# Editing a minibinder against a RES domain-containing protein

The target is a RES domain-containing protein from Desulfuromonadia.

Target sequence: MPPVETGERLSRYILQKSHVRQDNTLRADPFIPHPHADLSVTRHLELDAKAIWDIGEDVARQTGKALHGRAENLAGAYQGQSLSVVAAPVAGNRNHANVIGWPADKPAQKIIALEIAARSRYVPRPE

Starting binder sequence: MSEEEEEEELEEEIEDALERIYTKAVRLLIERYPDDPGAGLKVLREFYEAMSELFRELMRRRR

Computed backbone of the complex, before any changes:
């Protein structure tokens, strides 16, 4: 997989309804790294919308949760927080990437997550 | 619902309100200054951190 470019679209799948507000804004929660100070995202590179949603369904299934939607950001939203987005293909998702470089300080992680959430675009799962 | 559970729910509601104010302000700043929100963002972070800390202190003193 090629290096992640700043202008590349990434999705963070939303697996809890409480992570999105009624006005479709996102809380910080899906962007907080847990437990290992890395955060999984899916690269849109070479994927159509169906493939992006199919991957999200697989992620939800693997964790025993329901897929509610996805939060889209350009990779630059993470990189502008001094984080790195590193391609990390895994079985069942060759478009997997890790967002790394998080500060160890949990309150600092929360501020970063809030700012990424503020930039994000929520896309609800199609019915 | 116990008094402690009601207080925890209120605390969570206020924390969420502060987060909404902060993220809305960040969104507007970025929309207005997409290439360089820098100094404004620093001020908003400091304001949010101060408000959050003040709120936590007030809730602590009620106990």
């Amino acid at each position: 997989m090629p290096p992640v470019e700043t202008g590349e679209r990434l999705s963070r799948y939303i697996l809890q309804k409480s992570h999105v507000r009624q006005d479709n804004t996102l809380r910080a929660d899906p962007f907080i790294p847990h437990p290992h100070a890395d955060l999984s995202v899916t690269r849109h590179l070479e994927l159509d919308a169906k493939a992006i949603w199919d991957i999200g369904e697989d992620v939800a299934r693997q964790t025993g949760k329901a897929l509610h939607g996805r939060a889209e950001n350009l990779a630059g939203a993470y990189q502008g927080q001094s984080l790195s987005v590193v391609a990390a293909p895994v079985a069942g998702n060759r478009n997997h990437a890790n967002v790394i470089g998080w500060p160890a300080d949990k309150p600092a992680q929360k501020i970063i997550a809030l700012e990424i959430a503020a930039r994000s675009r929520y896309v609800p799962r199609p019915e | 619902m116990s008094e402690e559970e009601e207080e925890e729910e209120l605390e969570e509601e206020i924390e969420d309100a502060l987060e909404r104010i902060y993220t809305k302000a960040v969104r507007l700043l970025i929309e207005r200054y997409p290439d360089d929100p820098g100094a404004g963002l620093k001020v908003l972070r400091e304001f949010y951190e101060a408000m959050s800390e003040l709120f936590r202190e007030l809730m602590r003193r009620r106990r």

Every structure and outcome here is a computational prediction, with nothing measured in a lab.

## Trial 1

What happens when the starting binder receives R20Y and T23M, both in its first helix?

Prediction: The pair is predicted to improve binding. Binder Arg20 forms a salt bridge with target Asp23 but lies against the similarly charged target Arg21. Tyr20 rests against both and hydrogen bonds to Asp23, which plausibly relieves repulsion while keeping a polar link. Binder Thr23 touches target Leu114 and Ala118, whereas the longer Met23 meets target Thr25 and Ala118. Either edit could be responsible, and both enter the working design.

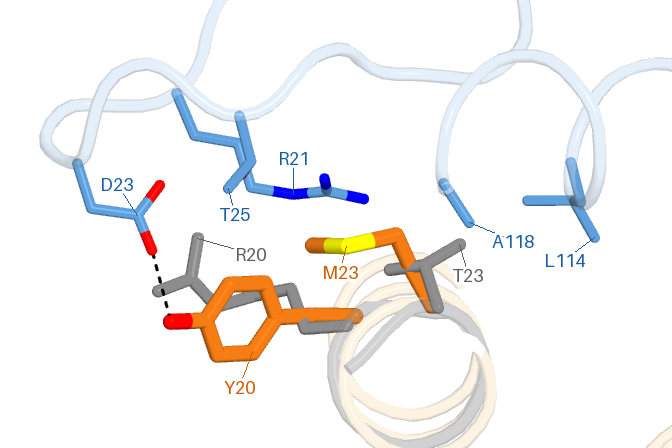
R20Y and T23M, with old side chains in gray, new ones in orange, and target Arg21, Asp23, Thr25, Leu114 and Ala118 in blue. The close-ups each come from a single predicted structure, whose polar contacts are dashed; a bond that most other predictions lack is treated as absent in the text.

## Trial 2

How does E7L, early in the first helix, affect the working design?

Prediction: Modelled binding is essentially unchanged. Neither the charged glutamate nor the hydrophobic leucine keeps contact with the target, so this position appears to lie outside the interface. The edit is dropped.

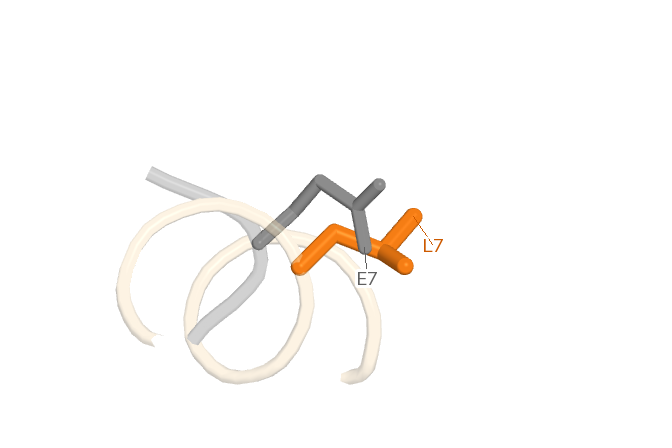
E7L, with no target residue near enough to show.

## Trial 3

What does L28S, a small polar side chain in place of a first-helix leucine, do?

Prediction: The variant is a better predicted binder. Neither side chain engages the target, and elsewhere binder Glu49 loses its steady contact with target Ile111, so the contacts do not explain the gain. L28S joins the working design.

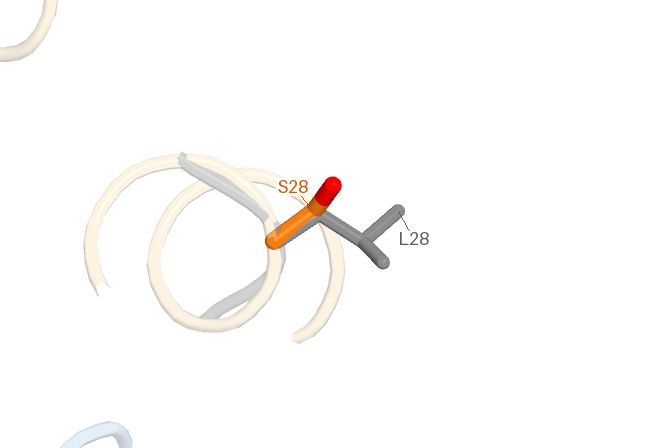
L28S, with no target residue close by.

## Trial 4

What comes of combining E8D in the first helix with G38E and E57A in the second?

Prediction: The variant roughly matches the working design in silico. The edits shorten one acidic side chain, add another and remove a third, all at positions without lasting target contact. None is kept.

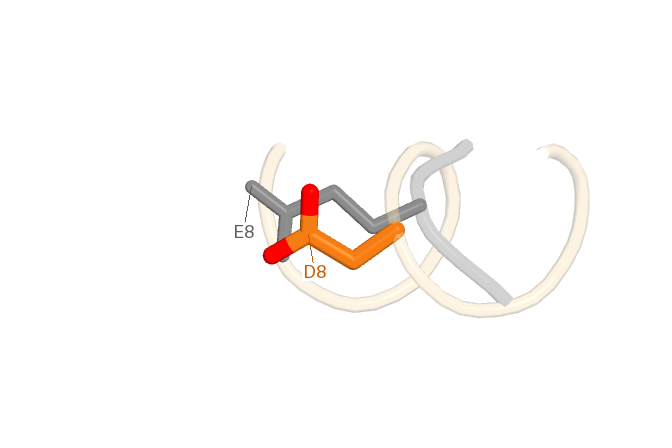
E8D, with no target residue in view.

## Trial 5

How does the binder respond to E12D in the first helix and E49I in the second?

Prediction: There is no clear predicted gain or loss. Binder Glu49 only grazes target Ile111, while Ile49 settles against it. Two isoleucines make a natural hydrophobic pair, yet the added contact brings no evident benefit here. Binder position 12 stays off the interface, and the working design is unchanged.

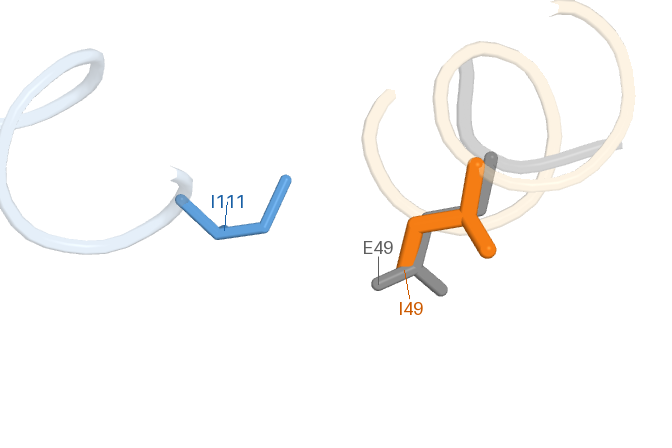
E49I beside target Ile111.

## Trial 6

What if E49I comes instead with L18I in the first helix and Y33F in the connecting loop?

Prediction: Computed binding again stays about level. Binder Ile49 meets target Ile111 as before, and binder positions 18 and 33 do not engage the target with either side chain. Two combinations now suggest that extra hydrophobic contact at position 49 adds little. All three edits are set aside.

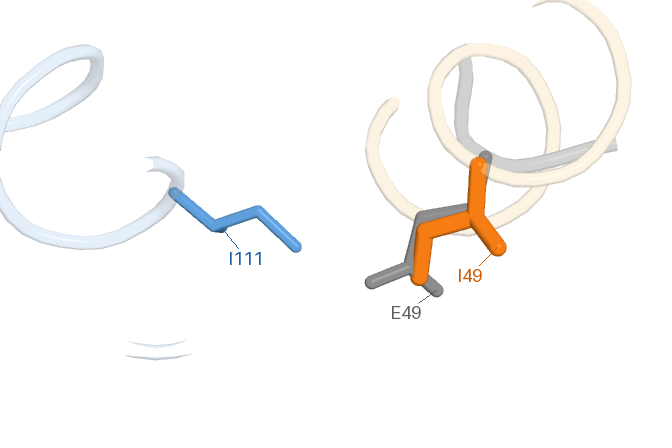
E49I and target Ile111 in this combination.

## Trial 7

What does E12D do by itself?

Prediction: It makes no appreciable difference to predicted binding. The binder side chain keeps its charge, loses one carbon and still has no regular partner on the target. This makes it less likely that E12D masks a benefit of E49I in trial 5. The working design retains Glu12.

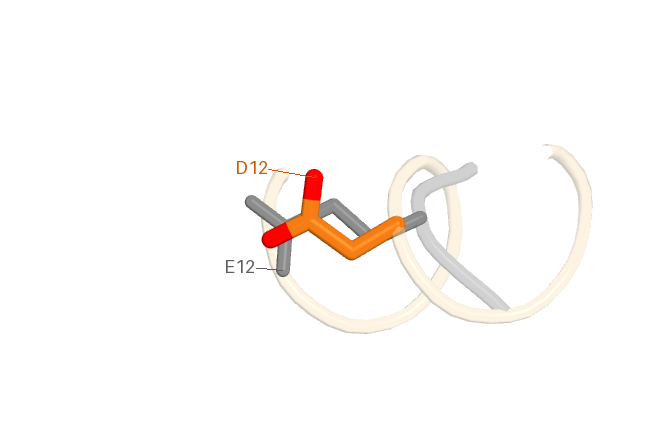
E12D, too far from the target for any of its residues to appear.

## Trial 8

What follows from R45E, a charge reversal in the second helix?

Prediction: The edit is predicted to impair binding severely. Binder Arg45 lies against target Ile111 and forms a salt bridge with target Glu115. Glu45 still touches Ile111 but puts a negative charge beside Glu115, and binder Leu41 also loses its contact with that glutamate. Turning attraction into repulsion is the likely cause. Arg45 stays.

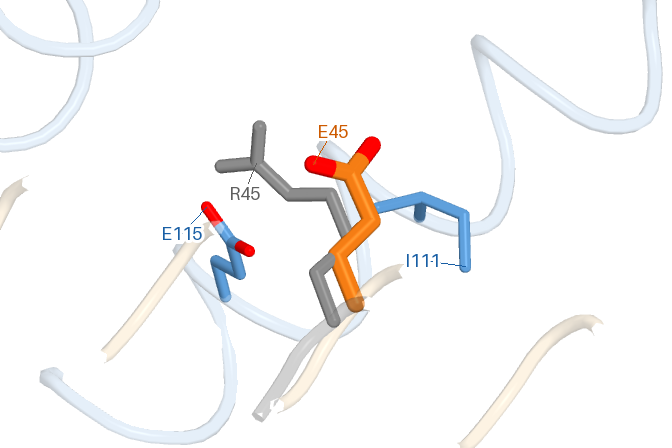
R45E with target Ile111 and Glu115.

## Trial 9

How do Y20E, Y22W and R27L, all in the first helix, fare together?

Prediction: The result is a far poorer predicted binder. In the working design, binder Tyr20 hydrogen bonds to target Asp23, binder Tyr22 to target Glu115, and binder Arg27 to the backbone of target Ala118 and Ser120.

The variant cannot be placed reliably on the target, so its contacts are unknown. Glutamate could repel Asp23, tryptophan lacks the tyrosine hydroxyl, and a leucine side chain cannot hydrogen bond, but the loss cannot be assigned to any one edit. None is carried forward.

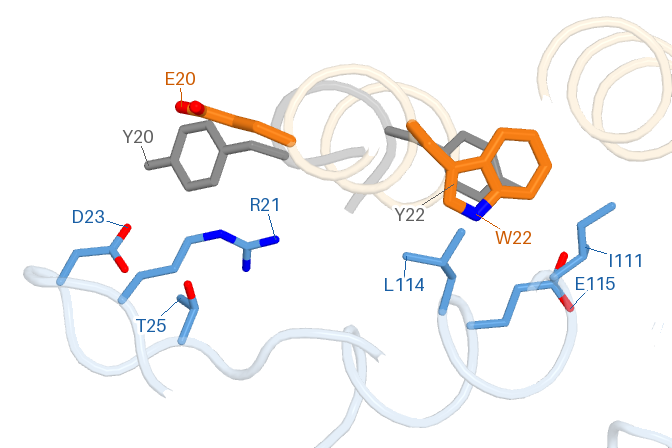
Y22W and Y20E with target Arg21, Asp23, Thr25, Ile111, Leu114 and Glu115.

## Trial 10

What is the effect of D16E, which lengthens an acidic side chain in the first helix?

Prediction: The two designs perform about equally in silico. In the working design, binder Asp16 forms a salt bridge with target Arg27, while Glu16 reaches target Arg21 as well. The extra pairing brings no clear advantage, perhaps because water competes for these charged groups. Asp16 remains.

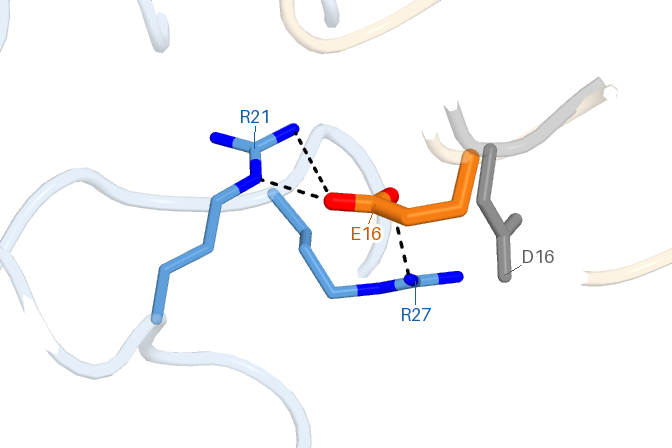
D16E facing target Arg21 and Arg27.

## Trial 11

What happens with E19D and K24L in the first helix plus G38E in the second?

Prediction: This variant outperforms the working design in silico. Like Glu19, binder Asp19 forms a salt bridge with target Lys110 and touches target Leu114. Binder Lys24 brushes target Asp23, whereas Leu24 has no persistent partner, and binder position 38 has none before or after. Elsewhere, binder Glu49 regains contact with target Ile111, and binder Leu41 loosens from target Glu115.

These shifts offer no clear explanation, and no edit can take sole credit. All three pass into the working design.

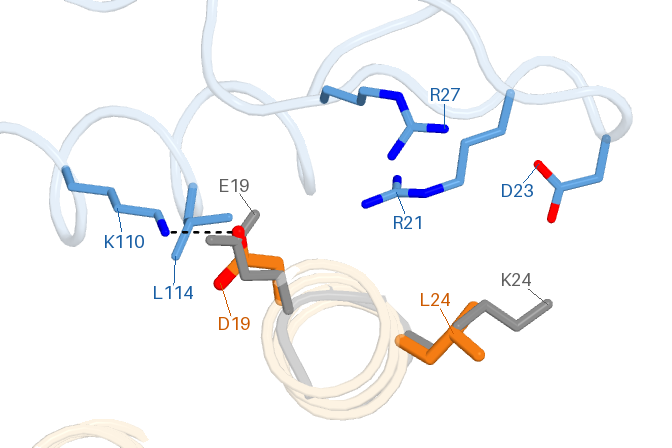
E19D and K24L with target Arg21, Asp23, Arg27, Lys110 and Leu114.

## Trial 12

What results from E15L and A25G in the first helix together with P37A in the second?

Prediction: The set gives a predicted loss. Binder Pro37 has a glancing contact with target Arg119 that Ala37 lacks, while binder positions 15 and 25 remain off the interface. Binder Arg56 also comes near target Lys110, another positive charge. That repulsion might contribute, as might glycine's tendency to destabilize a helix, but the edits are not tested separately. They are discarded.

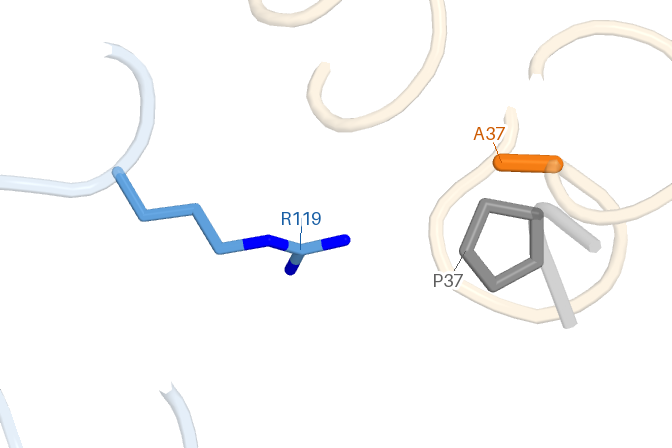
P37A near target Arg119.

## Trial 13

How does D16F, an aromatic ring in place of an acid, compare?

Prediction: Expected binding is about the same. Binder Asp16 now forms salt bridges with target Arg21 and Arg27, and Phe16 gives up both to lie against target Arg27. Aromatic rings can sit favorably on arginine, so the new contact may compensate. Given the neutral D16E, this position may also simply contribute little. The edit is not adopted.

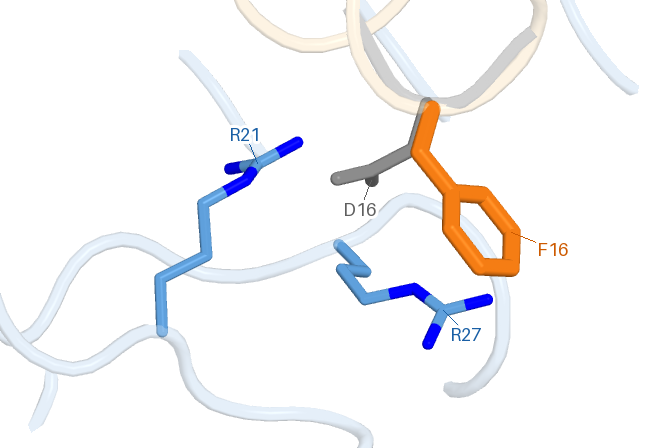
D16F with target Arg21 and Arg27.

## Trial 14

What do two edits that preserve charge, E15D in the first helix and R45K in the second, produce?

Prediction: The variant underperforms in silico. Binder Lys45 keeps the contact with target Ile111 but lacks the salt bridge that Arg45 makes with target Glu115. Binder position 15 engages nothing on the target, so R45K is the likelier cause, though it is not isolated. Arginine's longer reach and broad charged tip may matter beyond charge alone. Neither edit is kept.

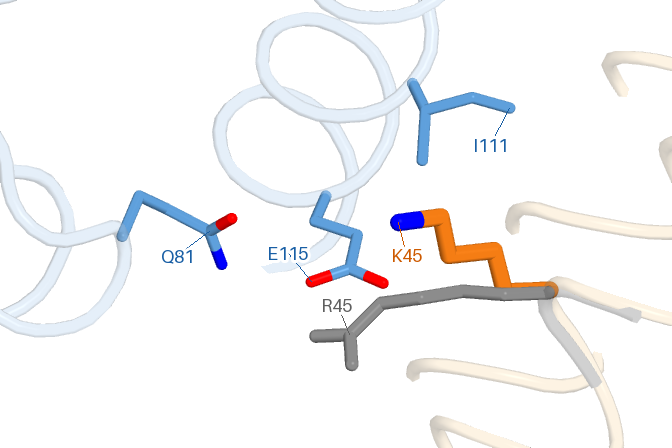
R45K among target Gln81, Ile111 and Glu115.

## Trial 15

What does I30K, late in the first helix, do to the design?

Prediction: It brings a large predicted loss. Binder Ile30 rests against target Arg119, whose long side chain offers some nonpolar surface. Lys30 keeps the contact but sets its positive charge next to the arginine's, so repulsion probably accounts for the drop. The working design keeps Ile30.

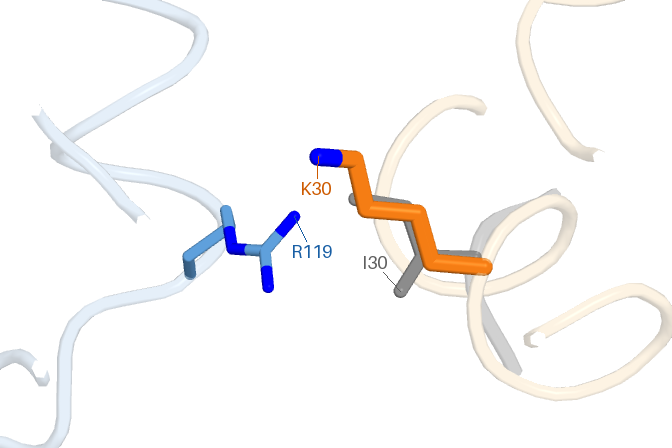
I30K next to target Arg119.

## Trial 16

How do L41I and S52V, both in the second helix, turn out?

Prediction: The pair leaves modelled binding roughly where it is. Binder Leu41 skims target Glu115, and Ile41 is similarly marginal against target Glu115 and Arg119. Binder position 52 stays out of the interface. Binder Arg56 approaches target Lys110 here too, which suggests that this approach alone does not explain the loss in trial 12. Both edits are left out.

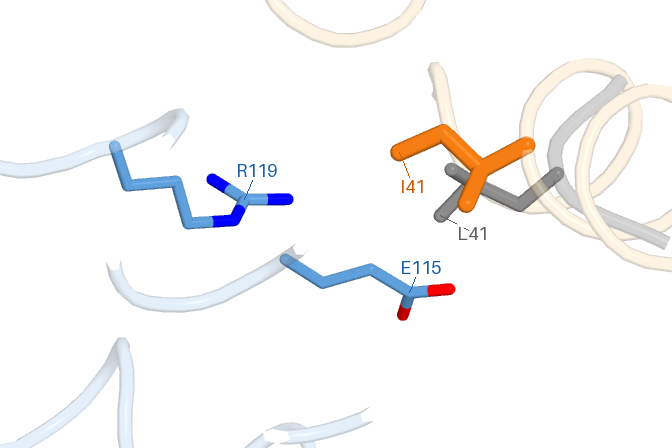
L41I near target Glu115 and Arg119.

## Trial 17

What happens when R27Y and R45I replace one arginine in each helix?

Prediction: Together they are predicted to impair binding greatly. Binder Arg27 hydrogen bonds to the backbone of target Ala118 and Ser120, and binder Arg45 pairs with target Glu115. The variant has no dependable bound arrangement from which to read new contacts. Isoleucine cannot form the salt bridge, and tyrosine is unlikely to reproduce arginine's hydrogen bonds, but each edit's share of the loss is unknown. Both arginines stay.

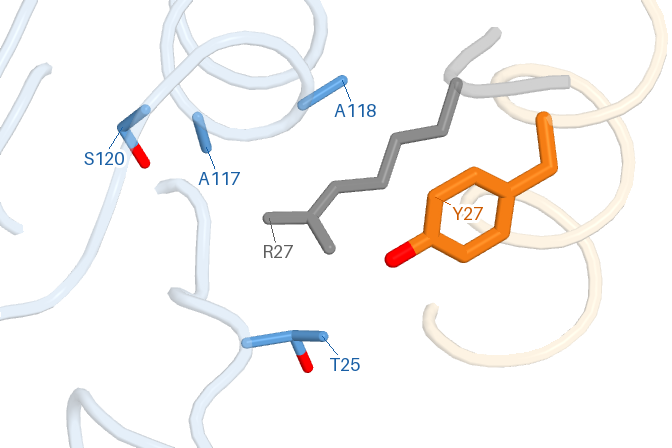
R27Y, with the variant laid onto the working design's pose, beside target Thr25, Ala117, Ala118 and Ser120.

## Trial 18

What is the effect of I30V, which trims one carbon from this first-helix side chain?

Prediction: The variant is a comparable predicted binder. Binder Val30 leans on target Arg119 as Ile30 does. Taken with I30K, this suggests that the position tolerates a slightly smaller hydrophobic residue much better than a positive one. The working design stands.

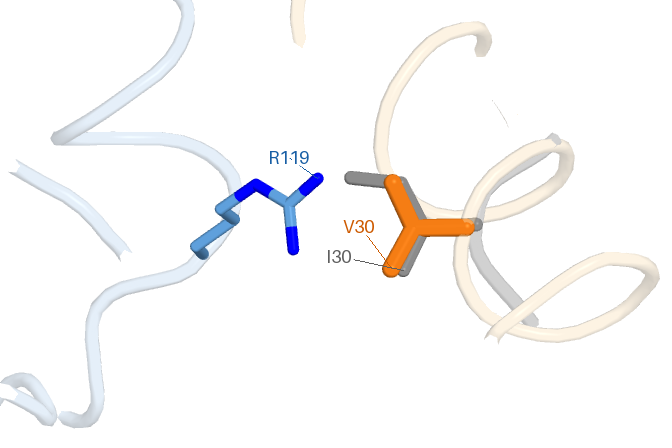
I30V against target Arg119.

## The final design

The best design overall comes from trial 11 and is a far better predicted binder than the start, with a confidently modelled interface. It carries E19D, R20Y, T23M, K24L, L28S and G38E.

Final binder sequence: MSEEEEEEELEEEIEDALDYIYMLAVRSLIERYPDDPEAGLKVLREFYEAMSELFRELMRRRR

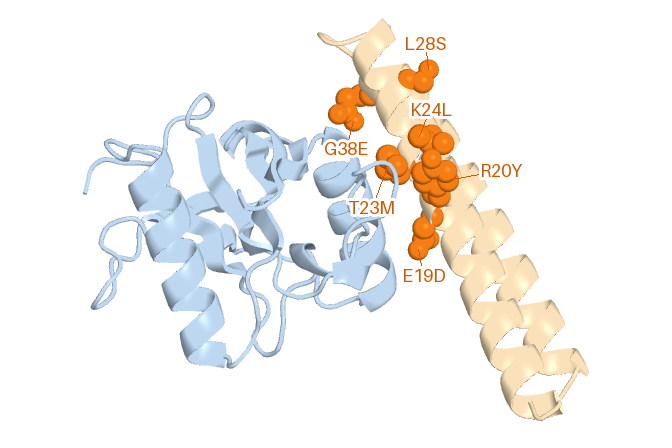
The whole final complex, with the target in pale blue, the binder in pale orange and side chains that differ from the start as orange spheres.

## What this target wants from a binder

The predictions favor a binder that covers target Ile111, Leu114 and Ala118 while complementing the charges around them. The clearest evidence concerns binder positions 45 and 30. Arginine is favored at 45, where it touches target Ile111 and pairs with target Glu115. At 30, isoleucine or valine suits the contact with target Arg119.

The favored design also has binder Tyr20 beside target Arg21 and Asp23, binder Met23 on target Thr25 and Ala118, and an acid at binder position 19 facing target Lys110. Binder Tyr22 hydrogen bonds to target Glu115, and binder Arg27 to the target backbone. These positions are edited only in groups, so their individual needs are less certain. Binder Val26 and Tyr48 supply further nonpolar contact but are never varied.

Binder position 16 accepts aspartate, glutamate or phenylalanine, and isoleucine at 49 shows no advantage, so an added contact need not mean a predicted gain. Conversely, serine is favored over leucine at 28 without any direct contact to explain it.

The predictions argue most directly against a negative charge at binder position 45 and a positive charge at 30, each of which faces a like charge on the target. They also disfavor combinations that replace Arg45, even with lysine, or that remove the binder's hydrogen-bonding Tyr20, Tyr22 and Arg27 together.